Designing a minibinder against a peptidylprolyl isomerase

This site on a peptidylprolyl isomerase poses a problem of mixed chemistry. Aromatic and aliphatic side chains form a pocket, bordered by charged residues and loops with exposed backbone. A binder, here a 75-residue helical one, has to cover the greasy surface without leaving buried polar groups unpartnered.

Target sequence: MGVEVETISPGDGRTFPKKGQTCVVHYTGMLQNGKKFDSSRDRNKPFRFKTGRQEVIKGFEEGTAQMSLGQRAKLTCTPDVAYGATGHPGVIPPNATLIFDVELLRLE

Starting binder: EKEYEEFAKLSKKEKKEFLEMVYEKAEEEDKEFVKNMIEELKDSKNEGEFLYMYSERFKKLLKKFFKEFLKKLNQ

Modelled complex:
Amino acid sequence: MGVEVETISPGDGRTFPKKGQTCVVHYTGMLQNGKKFDSSRDRNKPFRFKTGRQEVIKGFEEGTAQMSLGQRAKLTCTPDVAYGATGHPGVIPPNATLIFDVELLRLE
Amino acid sequence: EKEYEEFAKLSKKEKKEFLEMVYEKAEEEDKEFVKNMIEELKDSKNEGEFLYMYSERFKKLLKKFFKEFLKKLNQ
Repeated sequence: MGVEVETISPGDGRTFPKKGQTCVVHYTGMLQNGKKFDSSRDRNKPFRFKTGRQEVIKGFEEGTAQMSLGQRAKLTCTPDVAYGATGHPGVIPPNATLIFDVELLRLE
Repeated sequence: EKEYEEFAKLSKKEKKEFLEMVYEKAEEEDKEFVKNMIEELKDSKNEGEFLYMYSERFKKLLKKFFKEFLKKLNQ
């Protein structure tokens, strides 16, 4: 249970997000069946959040914290670190495991 | 929490109105976060809505401000 991180393309292997830094990422969020529900790539605008500040769902924060600068990874988030039993009506079903394709573009 | 289930059911206009109320009333440390939420909502394809809106940081803001907002809606 939790988040599993699988490397798609390696990062620098040494520069990791620190609490309070802004992570600048591209991501695509999918259900386990491959259905996309969200993507920063589709809007051509990187997504930004301050890590360690609980600004995003837990699996995304914990997963990106394990990524080094430039890394692209597949994050598999069980519902307890995603949207839980609530889901998001019409988009994310209750108790859904989610897959995020995330690229850590910049740390600021 | 049940507050963000109710928030999720709001129209885009109502969600924006709530976030604008929160921006006016929030502590300085939360204003940037709330501003980012408003910007993501404006682009409106559920980007940011999911990641920010279901975060623990947003849940805290909902707990502080959502009942006041509902009172205004029901007037």

All structures and outcomes here are computed predictions, untested by experiment.

At the start, binder Leu51 sits in the pocket among target Tyr27, Phe47, Val56, Ile57, Phe60 and Phe100. Binder Phe50 and Tyr54, on the same fourth helix, meet target Tyr83 and His88. Binder Phe33, Ser55 and Arg57 gather around target Glu55, while acidic residues on the binder's third helix form salt bridges. This design is the first running best.

Binding by the S55E variant is predicted to trail far behind that of the running best. The serine, in a binder loop, hydrogen-bonds to the backbone of target Glu55. Glutamate bonds there through its main chain instead, the pose shifts, and binder Phe50 loses target Tyr83. Trading a hydroxyl donor for a negative charge beside an acidic residue is a likely cause.

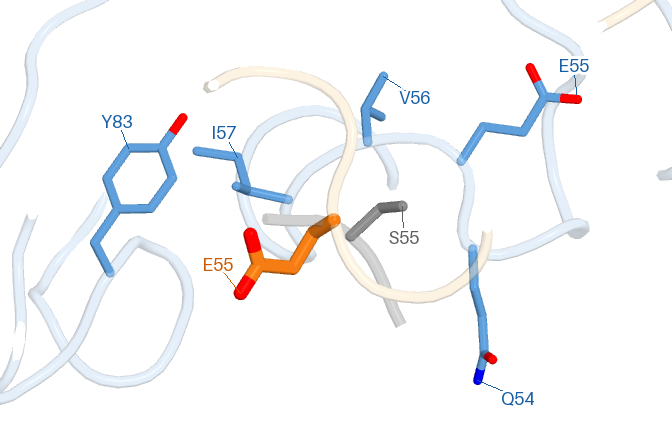
S55E near target Gln54, Glu55, Val56 and Ile57, with the old side chain gray, the new one orange and target residues blue. Dashes in these pictures mark polar contacts in a single prediction; some don't hold up in repeat predictions, and the text doesn't count them.

Taken on its own, F50L appears to favor predicted binding. The phenylalanine spans target Phe37, Asp38, Tyr83, His88, Val91 and Ile92. Leucine keeps Tyr83, His88 and Val91 but gives up a backbone hydrogen bond to Tyr83, while binder Glu47 reaches target Val91. A smaller hydrophobic group may fit more comfortably, though the contacts do not establish why. F50L joins the running best.

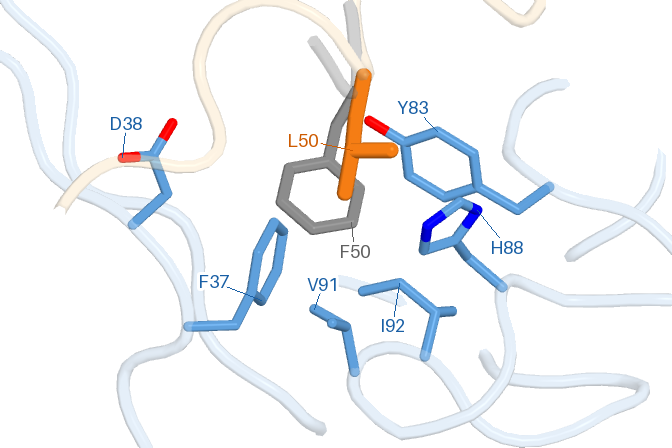
F50L among target Phe37, Asp38, Tyr83, His88, Val91 and Ile92.

The modelled interaction between the target and the F33Q variant suffers greatly. Phe33, on the binder's third helix, rests against target Glu55. Glutamine keeps that contact and adds a hydrogen bond to its backbone, yet the binder adopts a different pose. The ring may hold an arrangement that a flexible amide cannot.

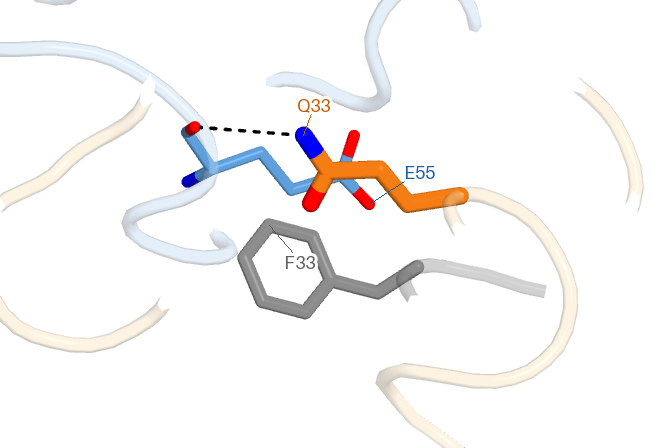
F33Q beside target Glu55.

It seems that F33M, when placed in the running best, is unfavorable to predicted binding. Methionine still lies against target Glu55, but the pose shifts, separating binder Glu40 from target Phe47 and binder Tyr52 from target Val56. Hydrophobic character probably replaces only part of what the ring supplies.

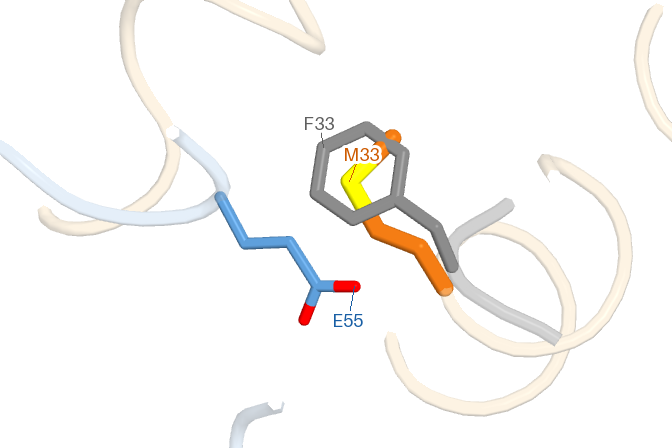
F33M beside target Glu55.

Computed binding by the S55D variant falls far below that of the running best. Here the serine side chain bonds to the backbone of target Gln54 and Glu55, whereas aspartate offers a main-chain bond to the latter. The binder shifts, and its Glu40 loses a salt bridge to target Arg43. Since both acids fare badly, charge or the missing hydroxyl seems more important than length.

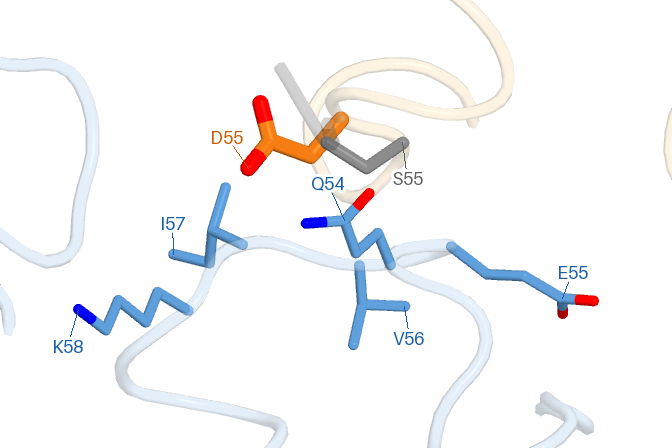
S55D along the target stretch from Gln54 to Lys58.

By itself, R57P appears to disfavor binding in the model. Arg57, on the binder's fifth helix, makes a salt bridge with target Glu55 and a main-chain hydrogen bond with target Gln54. Proline, lacking both charge and a backbone NH, makes neither. Binder Glu56 picks up a backbone bond to that glutamine, apparently without repaying the loss.

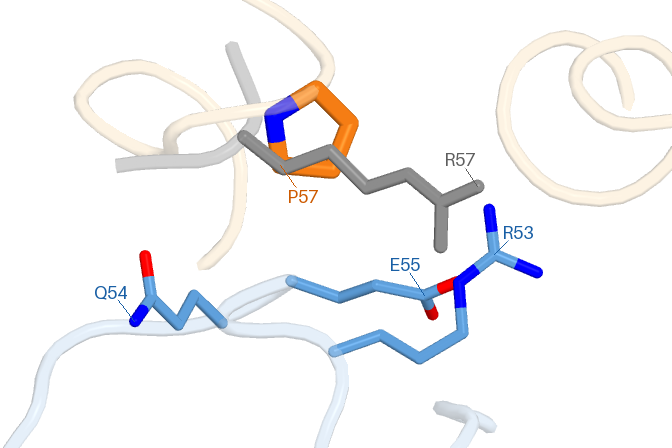
R57P near target Arg53, Gln54 and Glu55.

The predicted interaction between the target and the L51Y variant suffers. Tyrosine stays in the pocket, keeps the main-chain bond to target Ile57 and adds a backbone bond to target Tyr83, but loses leucine's contact with target Phe60. A flat, polar-tipped ring may match this hollow less well than a branched aliphatic group.

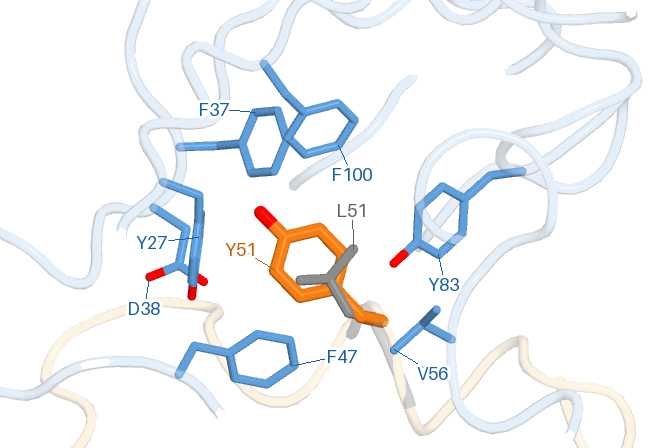
L51Y among target Tyr27, Phe47, Val56, Tyr83 and Phe100.

It seems that E49P, placed in the running best, is favorable to computed binding. Neither residue at this binder loop position holds a lasting contact with the target. Elsewhere, binder Tyr4 and Glu5 reach target Thr86, and Tyr4 replaces binder Tyr54 in hydrogen-bonding to target His88. Proline may stiffen the approach to the fourth helix, or removing a charge may help. E49P is carried forward with F50L.

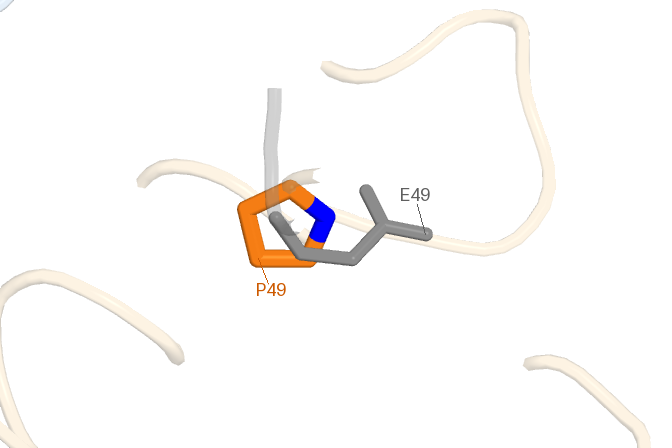
E49P, with no target residue near enough to draw.

Binding by the E56K variant is expected to resemble that of the running best. Either side chain, on the binder's fifth helix, leans against target Gln54. That partner is neutral, which may explain why reversing the charge matters little. The binder keeps Glu56.

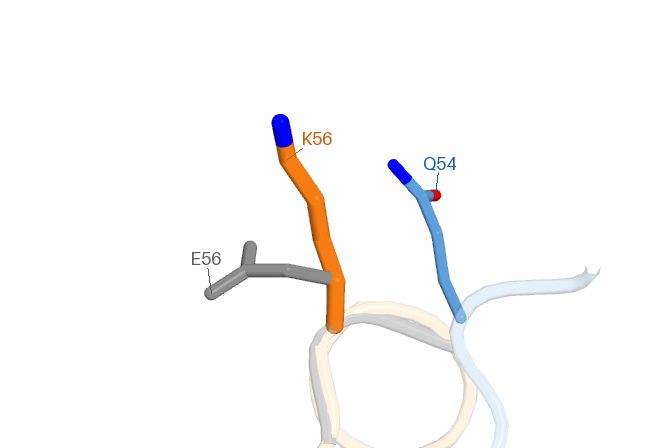
E56K beside target Gln54.

As a lone addition to the design carrying Pro49, L51Y appears to disfavor predicted binding strongly. Tyrosine now reaches target Phe37 and hydrogen-bonds to target Asp38, but lacks leucine's nonpolar contacts with target Ile57 and Phe60. The new bond apparently cannot make up for a poorer fit in the pocket.

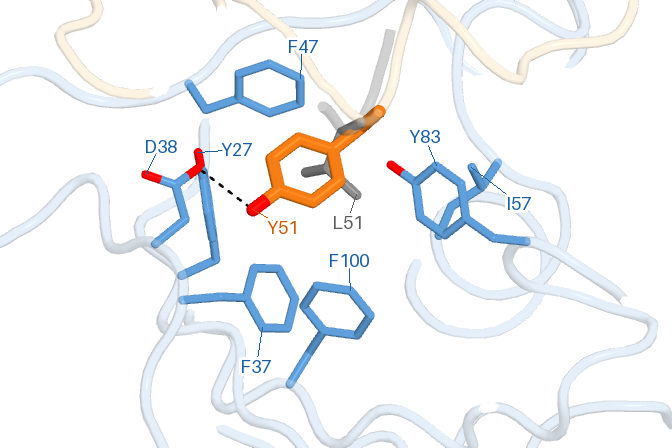
L51Y among target Tyr27, Phe37, Asp38, Phe47 and Ile57.

The computed interaction with the target also suffers when F33M is made in this newer background. Methionine preserves the contact with target Glu55, while binder Tyr4 and Glu5 leave target Thr86 and binder Tyr54 regains its bond to target His88. A setback in both backgrounds suggests that the ring's shape matters.

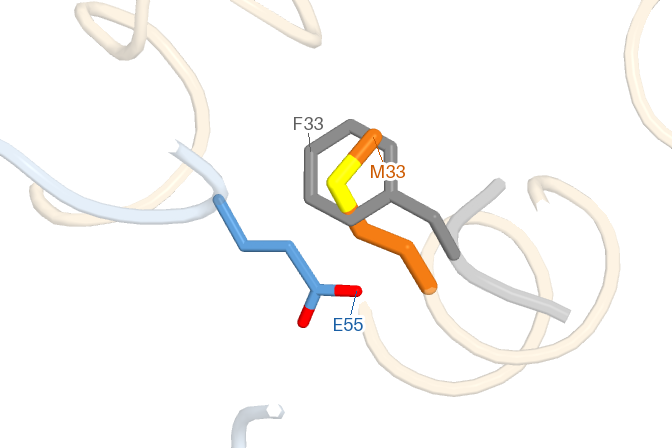
F33M next to target Glu55.

It seems that F33G, when placed in the running best, is very unfavorable to modelled binding. With no side chain, glycine scarcely grazes target Glu55, and the binder sits in another pose. Lost bulk and a more flexible helix could both contribute.

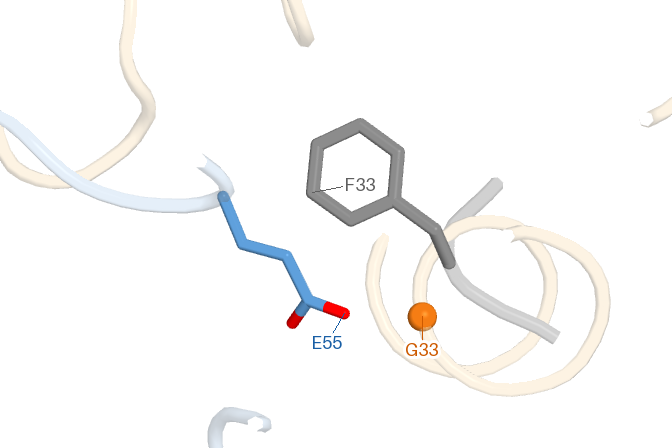
F33G near target Glu55.

Binding by the A8Y variant is predicted to surpass that of the running best. Alanine, on the binder's first helix, touches target Pro89, whereas tyrosine only brushes target His88. Binder Tyr4 and Glu5 leave target Thr86, but binder Leu50 recovers target Tyr83, and binder Tyr54 settles against His88 and takes over the hydrogen bond from Tyr4. The benefit may therefore be indirect, through better seating of the fourth helix. A8Y joins the running best.

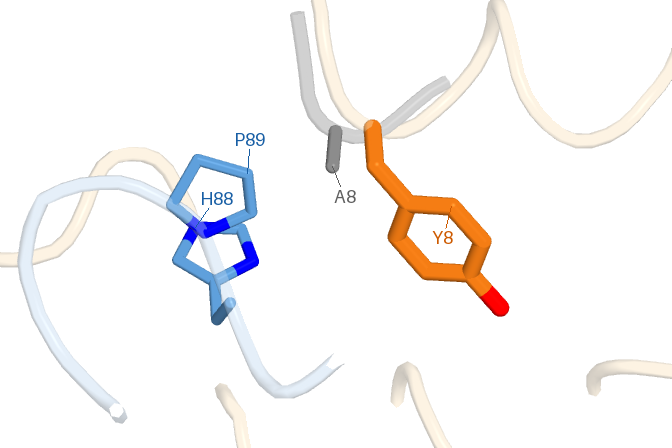
A8Y near target His88 and Pro89.

Taken alone, E40D appears to disfavor computed binding. On the binder's third helix, both acids pair with target Arg43 and touch target Phe47, so the contacts do not explain the difference. The shorter aspartate might reach them with poorer geometry.

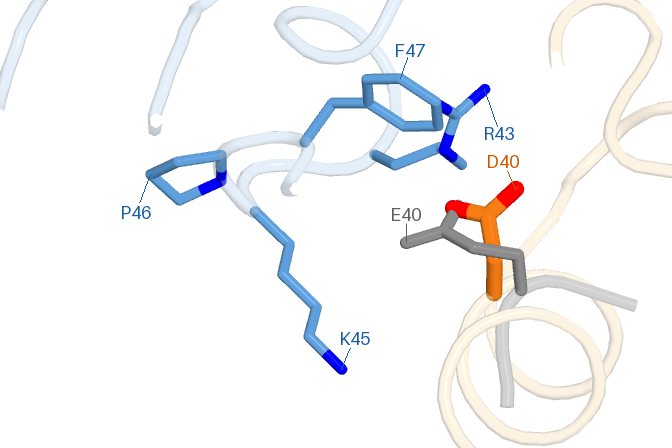
E40D near target Arg43, Lys45, Pro46 and Phe47.

The predicted interaction between the target and the N46K variant is essentially unaffected. Asparagine, in a binder loop, bonds to the backbone of target Phe37 and touches target Val91. Lysine lets both go, but binder Glu47 engages target His88 and Val91, perhaps compensating. The binder keeps Asn46.

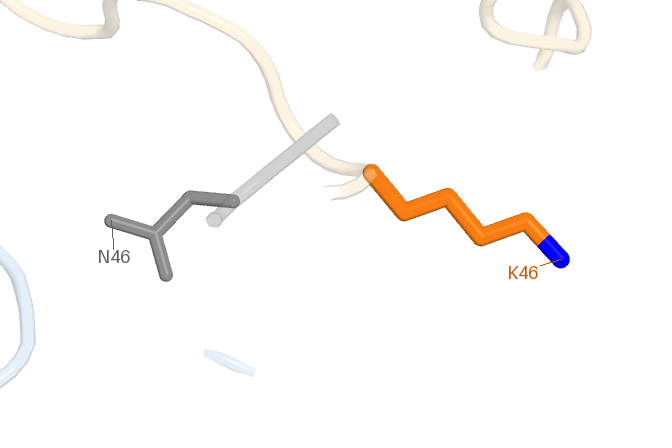
N46K, with the old binder laid onto the new pose and no target residue near enough to draw.

It seems that L51P, in the running best, is highly unfavorable to predicted binding. Proline retains the main-chain bond to target Ile57, but its ring misses the contacts leucine makes with target Ile57 and Phe100. Binder Leu50 also loses target Tyr83. Proline probably underfills the pocket and may distort the helix.

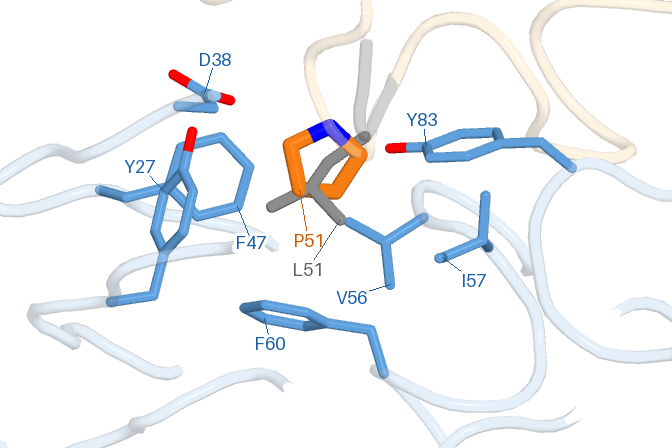
L51P among target Tyr27, Phe47, Val56, Ile57 and Phe60.

Modelled binding by the D43A variant resembles that of the running best. Binder Asp43, on the third helix, starts out salt-bridged to target Lys45, but by now only skims it and target Arg43. Alanine just brushes that arginine, so there is presumably little to lose. The substitution is not kept.

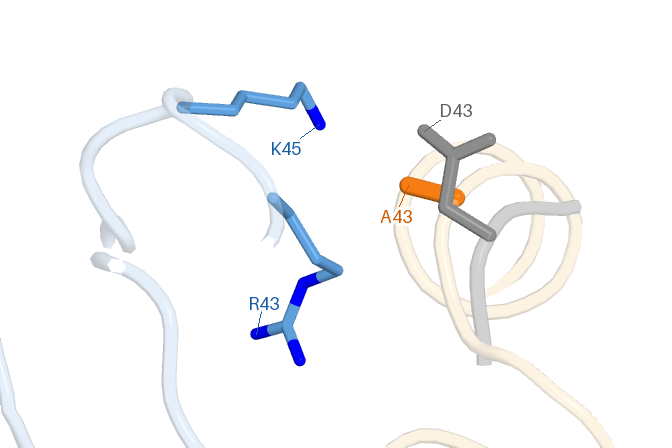
D43A near target Arg43 and Lys45.

The overall best design carries A8Y, E49P and F50L. It is predicted to bind far better than the start, and its interface is modelled with confidence.

Final binder: EKEYEEFYKLSKKEKKEFLEMVYEKAEEEDKEFVKNMIEELKDSKNEGPLLYMYSERFKKLLKKFFKEFLKKLNQ

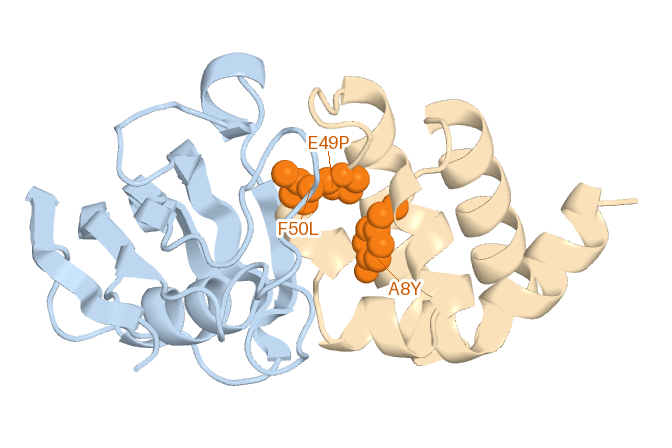
The final complex, with the target pale blue, the binder pale orange and side chains that differ from the start as orange spheres.

The predictions favor a binder that fills the pocket with leucine at position 51 and surrounds target Glu55 with phenylalanine at 33, a serine hydroxyl at 55 and arginine at 57. They prefer leucine to phenylalanine at 50, alongside binder Tyr54 against target Tyr83 and His88, and glutamate to aspartate at 40, facing target Arg43. Proline at binder position 49 and tyrosine at 8 seem to help indirectly, while 43, 46 and 56 tolerate the substitutions tried. The changes to avoid are acids at 55, proline at 51 or 57, tyrosine at 51 and loss of the ring at 33, even when the replacement brings a new hydrogen bond.